User: What chemical problem does this site on molybdenum cofactor guanylyltransferase from Pseudomonadota pose for a 65-residue minibinder?

Target sequence: MDMSLPQVAVVLAGGQSRRMQGEDKALALIGGERMIDRVVRRLSRQVGQVLLSAPHDYGTGLEAIADLPEGPAGPVGAIRAAALHLAARDVHAFVTAPVDAPFVPDDLVARLAPSAPVAMATGDGGTPGALQPAFALWDTRAVIAALPAEVCAEKWSLRRLGEALGARAVEFPEPGALMNVNTPHELAMAQALAGDMAGDAPGGPGTA

Starting binder: GQTLDDYEDGRATPSFRRFIARVFALVGEHRAVVARIEAGDTEADRRERDRLFRQIMAEIAAYNQ

Folding the sequences together gives this model.
Amino acid sequence: MDMSLPQVAVVLAGGQSRRMQGEDKALALIGGERMIDRVVRRLSRQVGQVLLSAPHDYGTGLEAIADLPEGPAGPVGAIRAAALHLAARDVHAFVTAPVDAPFVPDDLVARLAPSAPVAMATGDGGTPGALQPAFALWDTRAVIAALPAEVCAEKWSLRRLGEALGARAVEFPEPGALMNVNTPHELAMAQALAGDMAGDAPGGPGTA
Amino acid sequence: GQTLDDYEDGRATPSFRRFIARVFALVGEHRAVVARIEAGDTEADRRERDRLFRQIMAEIAAYNQ
């Protein structure tokens, strides 16, 4: 039945914010596992296929989708490239998650799916209802229709794209459900919450 | 002991859920301070960021005893 869960997820692993202290965040270890491998593992339990939005596959063996030269810049370009790639294979829907969310909920896809065709997560930002647009369900044809080459030079944000597509908000009220890792402090917190021994993680206090 | 993975998988005990709620309330405060530093770096905000980090790590360490 076409009301079954989406079967494809794309991990958003590219972009300027991917580095932390000169190191690629995707490679940071949490519980002895690279951050990218944690996200891929958690999504692989929910969908039949996981792809990466990234310039290379990080040694995962997964298919990596590069941004297209006409843009848009930033994460909207990643969504557009993924939508074009998947539509060419008759895939109508896909879920995204950012690589810097090592504790991706194991029911992310199931919670987004009822709000098809386009849904975005909210919550876990310190403000109730705060948009977390990298955690989203996308309709491939709707994305493509909204982003013809003629508009790709404009400034696009995931929020603007969601508004253009009438994205439905899906609340994740559980504390920490959509935890992102952006700073060395947050990496240390994530490592500790994953059960790493205090003092096992490299780094210490630093700029947040 | 219980981990955030157990929580995300729906296997958390009530005690662990209360611990997680406490920790992430502090994480939210820490993120707010980080945002203030990014908007206008002050030494007072750097000290508060570091205090919150130490508090969070101490909470986690105490739970894992």
């Amino acid at each position: 039945m076409d009301m079954s869960l989406p079967q494809v997820a794309v991990v958003l692993a590219g972009g300027q914010s991917r580095r932390m202290q000169g190191e690629d965040k995707a490679l940071a270890l949490i519980g002895g596992e690279r951050m990218i491998d944690r996200v891929v593992r958690r999504l692989s339990r929910q969908v039949g296929q996981v792809l990466l939005s990234a310039p290379h596959d990080y040694g995962t063996g997964l298919e990596a989708i590069a941004d297209l030269p006409e843009g848009p810049a930033g994460p909207v370009g990643a969504i557009r490239a993924a939508a074009l790639h998947l539509a060419a294979r008759d895939v109508h829907a896909f879920v995204t998650a950012p690589v810097d969310a090592p504790f991706v909920p194991d029911d992310l896809v199931a919670r987004l799916a009822p709000s098809a065709p386009v849904a975005m997560a909210t919550g876990d930002g310190g403000t109730p209802g705060a948009l977390q647009p990298a955690f989203a369900l996308w309709d491939t044809r709707a994305v493509i229709a909204a982003l013809p080459a003629e508009v790709c030079a404009e400034k696009w944000s995931l929020r603007r794209l969601g508004e253009a597509l009438g994205a439905r908000a899906v609340e994740f009220p559980e504390p920490g459900a959509l935890m992102n890792v952006n700073t060395p402090h947050e990496l240390a917190m994530a490592q500790a919450l994953a059960g790493d021994m205090a003092g096992d993680a490299p780094g210490g206090p630093g700029t947040a | 002991g219980q981990t955030l993975d157990d929580y995300e998988d729906g296997r958390a005990t009530p005690s662990f859920r209360r611990f997680i709620a406490r920790v992430f309330a502090l994480v939210g405060e820490h993120r707010a301070v980080v945002a203030r530093i990014e908007a206008g770096d002050t030494e007072a905000d750097r000290r508060e960021r570091d205090r919150l980090f130490r508090q969070i790590m101490a909470e986690i360490a105490a739970y894992n005893q």

Expert: The binder has to cover nonpolar surface while accommodating the charges around it. A target helix presents A188, M189, A192 and L193 next to H185 and E186, neighboring loops expose backbone groups, and target R38 and R42 add positive charge. All structures and outcomes discussed here are computed predictions, not measurements.

User: The starting binder is our working design. What does F53->N do?

Expert: Binder F53, in helix 3, rests against target H185, A188 and M189. The edit is predicted to weaken binding greatly. No reliable bound arrangement emerges, probably because a small polar amide cannot replace a broad ring on this surface.

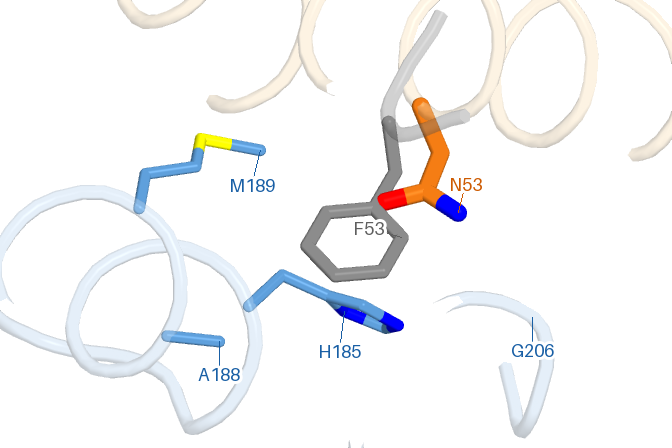
F53->N near target H185, A188 and M189, with the old side chain gray, the new one orange and target residues blue. Throughout, dashed lines are the polar contacts of just the one model drawn; some don't hold up in repeat predictions, and the text doesn't count them.

User: How about H30->G?

Expert: Binder H30, in helix 2, hydrogen-bonds to target H185 and lies against both it and M189. Predicted affinity decreases sharply. Glycine makes no lasting contact, and binder F24, R49 and F53 also lose contacts, suggesting that the histidine helps seat the surrounding interface.

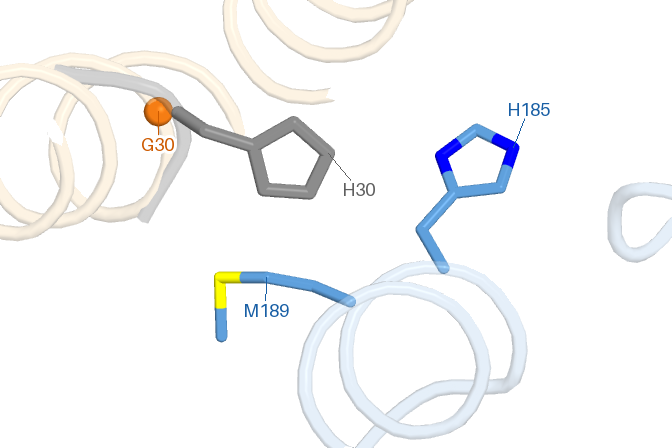
H30->G with target H185 and M189.

User: And F53->L?

Expert: This replaces the ring covering target H185, A188 and M189 with a branched hydrocarbon. The candidate is expected to be a much weaker binder. Its placement on the target is uncertain, and hydrophobicity alone seems insufficient here.

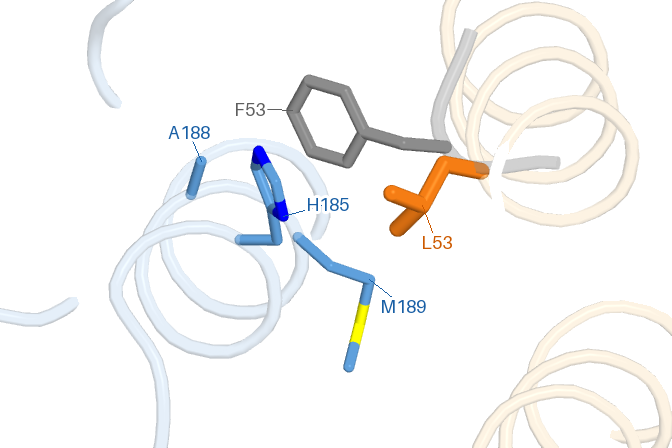
F53->L with target H185, A188 and M189.

User: What happens with D5->E + Y7->E + V23->L?

Expert: In binder helix 1, D5 forms salt bridges with target R38 and R42 and touches F103, while Y7 lies against target E174 and P175 and hydrogen-bonds to the P175 backbone. Binder V23, in helix 2, meets target L193. Together the edits are predicted to be deleterious.

Binder E5 keeps only the bridge to target R38, E7 grazes target E174, and L23 still meets target L193. Binder E8 replaces D9 in pairing with target R42, and binder L4 loses its backbone hydrogen bond. A shifted helix 1 or repulsion between acids could contribute, but no single edit can be blamed.

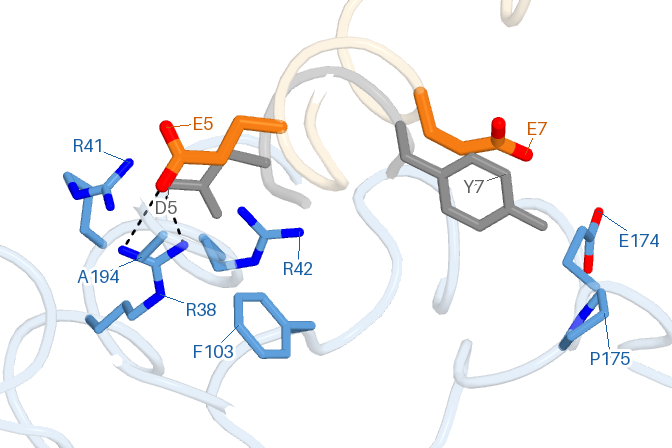
D5->E + Y7->E with target R38, R42, F103, E174 and P175.

User: How does L4->F + D5->P + R49->W fare?

Expert: Binder L4 touches target F103 and L193 and shares a backbone hydrogen bond with the latter. Binder D5 pairs with the target arginines, and R49, in helix 3, leans on target H185. The combination is predicted to weaken binding severely. No dependable complex is modelled. Proline removes a charge and restricts the backbone, and the larger rings may crowd the site, but these effects cannot be separated.

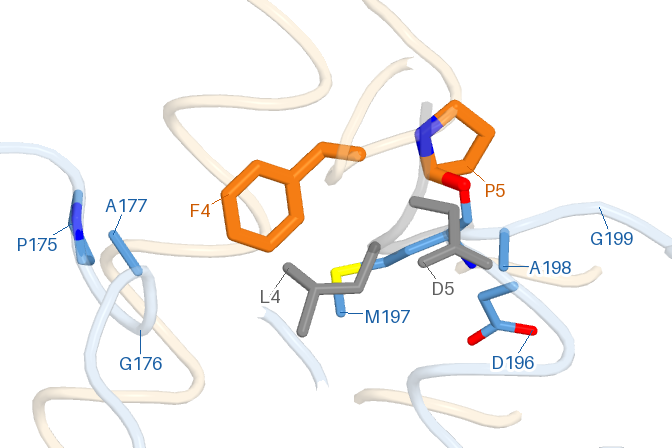
L4->F + D5->P with target P175, G176, A177 and D196 through G199.

User: What about R31->F?

Expert: Binder R31, in helix 2, forms a salt bridge with target E186 and a hydrogen bond to the target N180 backbone. Predicted affinity decreases substantially. The ring finds contacts with target G126, M179 and E186, but these apparently cannot repay the lost polar interactions. The starting binder remains the working design.

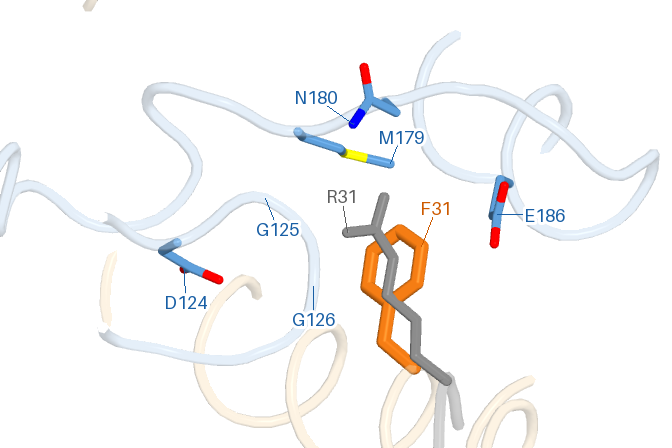
R31->F with target G126, M179, N180 and E186.

User: What does Y7->G do?

Expert: It removes the side chain that touches target E174 and P175 and bonds to the P175 backbone. The edit is predicted to strengthen binding, and this candidate becomes the working design. Glycine has no lasting contact. Binder D5 gains one with target A194, while binder E8 leaves target F103 and binder D9 loses its bridge to target R42. Helix 1 may settle differently, but the contacts do not explain the gain.

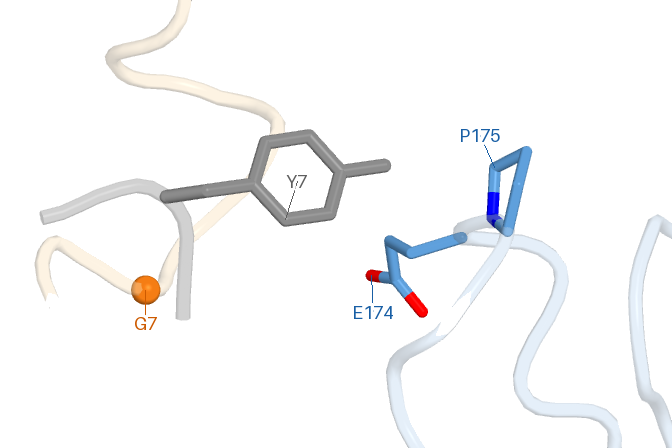
Y7->G with target E174 and P175.

User: And E8->A + D9->E + F53->Y?

Expert: Binder E8 now has no consistent partner, D9 sits against the like-charged target E174, and F53 covers target H185, A188 and M189. The set is predicted to be neutral and is not carried forward. Binder A8 stays unengaged, E9 is near target acids D107 and E174, and Y53 retains the ring's contacts. Tyrosine therefore looks tolerated, although the edits could offset one another.

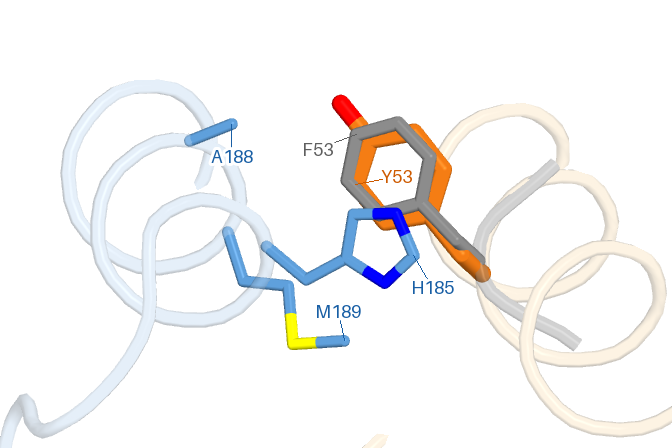
F53->Y with target H185, A188 and M189.

User: What comes of L4->M + E8->M + G28->A?

Expert: Binder L4 contacts target F103 and L193, whereas binder E8 and G28, the latter in helix 2, have no regular partners. This candidate is expected to be a stronger binder and becomes the working design.

Binder M4 keeps leucine's contacts, including the backbone hydrogen bond, and adds target G176. Binder M8 reaches target A177, and binder A28 meets target P128. Flexible nonpolar chains and an added methyl plausibly fit the target loops more closely, though the credit belongs to the group.

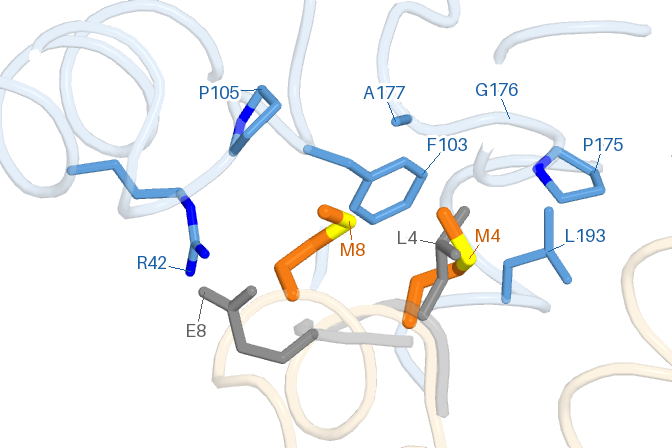
L4->M + E8->M with target F103, P105, G176, A177 and L193.

User: How about D9->N + G10->F + F53->M?

Expert: In this working design, binder D9 again pairs with target R42, close to target D106. Binder G10, in a loop, has no stable contact, and F53 occupies its usual patch. Predicted affinity decreases steeply. Binder N9 only brushes target D106, F10 finds no partner, and M53 keeps target H185 and M189 but misses A188. Losing the ring, the salt bridge or the loop's glycine flexibility could each matter.

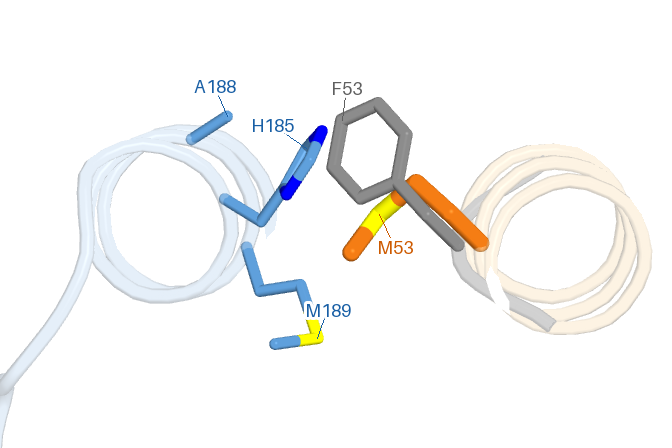
F53->M with target H185, A188 and M189.

User: What does F53->I give?

Expert: The ring on target H185, A188 and M189 gives way to a beta-branched side chain. The edit is predicted to be strongly deleterious. As with leucine, the binder cannot be placed reliably, which suggests that a flat aromatic face matters here.

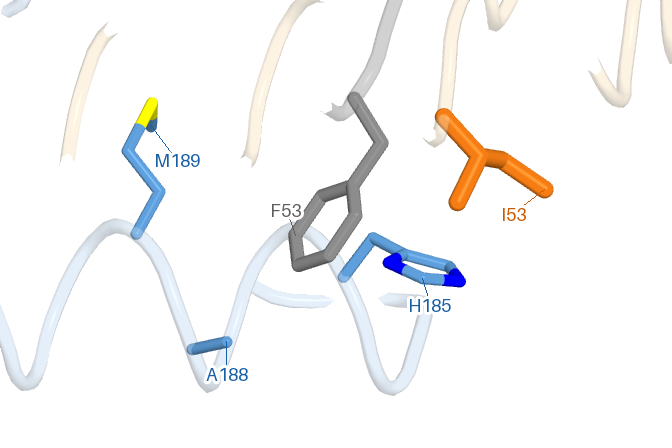
F53->I with target H185, A188 and M189.

User: And A21->S?

Expert: Binder A21, in helix 2, makes only glancing contact with target P175. Predicted affinity is essentially unchanged, so the working design keeps alanine. Serine skims the same proline, and its hydroxyl seems to add little at this edge.

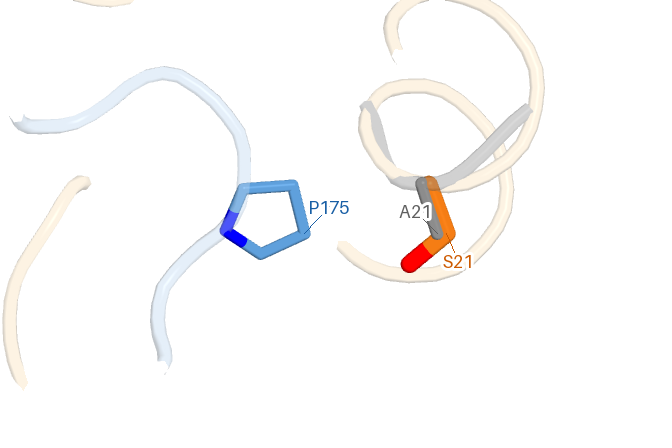
A21->S with target P175.

User: What happens with M4->K + I20->T + F53->L?

Expert: Binder M4 lies against target F103, G176 and L193, I20 in helix 2 touches target P175, and F53 covers the target helix. The candidate is expected to be a far weaker binder. It has no well-defined bound position. F53->L alone is already very unfavorable in the starting binder, so this says little about the other edits.

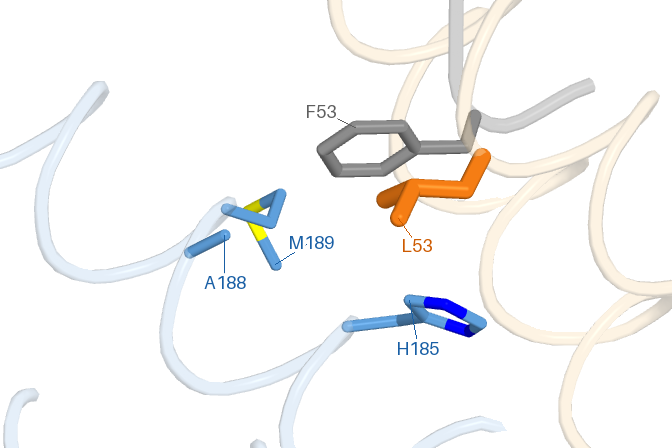
F53->L with target H185, A188 and M189.

User: What about G7->Y?

Expert: Binder G7 has no persistent contact, and this edit restores the starting residue. It is predicted to be beneficial and enters the working design. Tyrosine again hydrogen-bonds to the target P175 backbone, and binder D5 regains target F103, although binder I20 loses target P175. Since glycine is preferred in the starting sequence, the value of tyrosine may depend on its surroundings, which now include binder M4, M8 and A28.

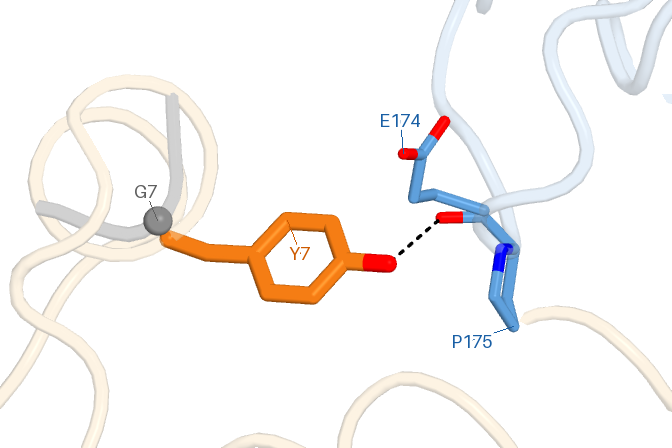
G7->Y with target E174 and P175.

User: How does D5->G fare?

Expert: Binder D5 bridges target R38 and R42 and touches F103. The edit is predicted to weaken binding, so aspartate stays. Glycine keeps none of those contacts, binder T3 leaves target A194, and binder M4 loses its backbone hydrogen bond to target L193. The aspartate probably helps hold the start of helix 1 in place.

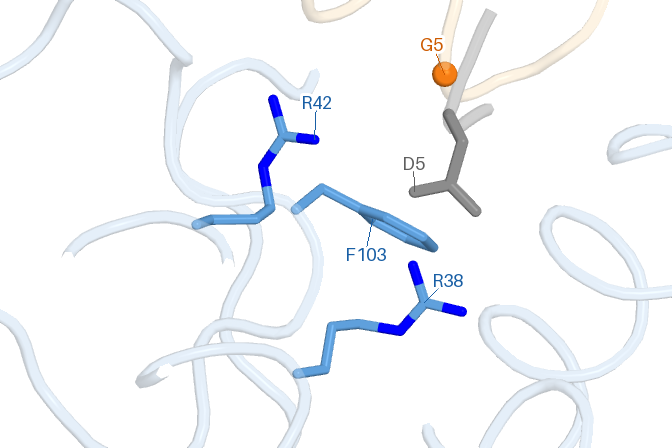
D5->G with target R38, R42 and F103.

User: Which design comes out best overall?

Expert: It carries L4->M + E8->M + G28->A, with the original tyrosine at position 7. It is expected to be a much stronger binder than the starting design, and its interface is modelled with confidence.

Final binder: GQTMDDYMDGRATPSFRRFIARVFALVAEHRAVVARIEAGDTEADRRERDRLFRQIMAEIAAYNQ

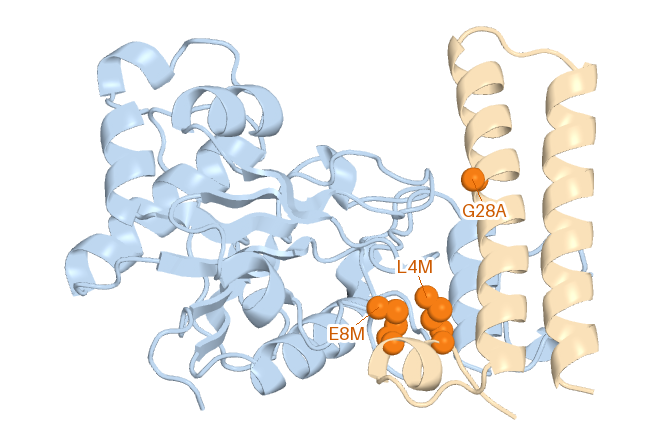
The final complex, with the target pale blue, the binder pale orange and side chains that differ from the start as orange spheres.

User: What does this target want from a binder?

Expert: The predictions favor an aromatic ring at binder position 53 over target H185, A188 and M189, with phenylalanine retained and tyrosine apparently tolerated. They also favor specific polar partners: binder H30 for target H185, binder R31 for target N180 and E186, and binder D5 for target R38 and R42.

Against the target loops, they favor binder M4, M8 and A28 as a set, with Y7 bonding to the target P175 backbone in that setting. Binder F24, I56, M57 and I60 add modelled nonpolar contacts, though no edit tests them.

The predictions argue against aliphatic or small polar residues at binder position 53, glycine at 5 or 30, and trading the polar bonds of R31 for a nonpolar ring.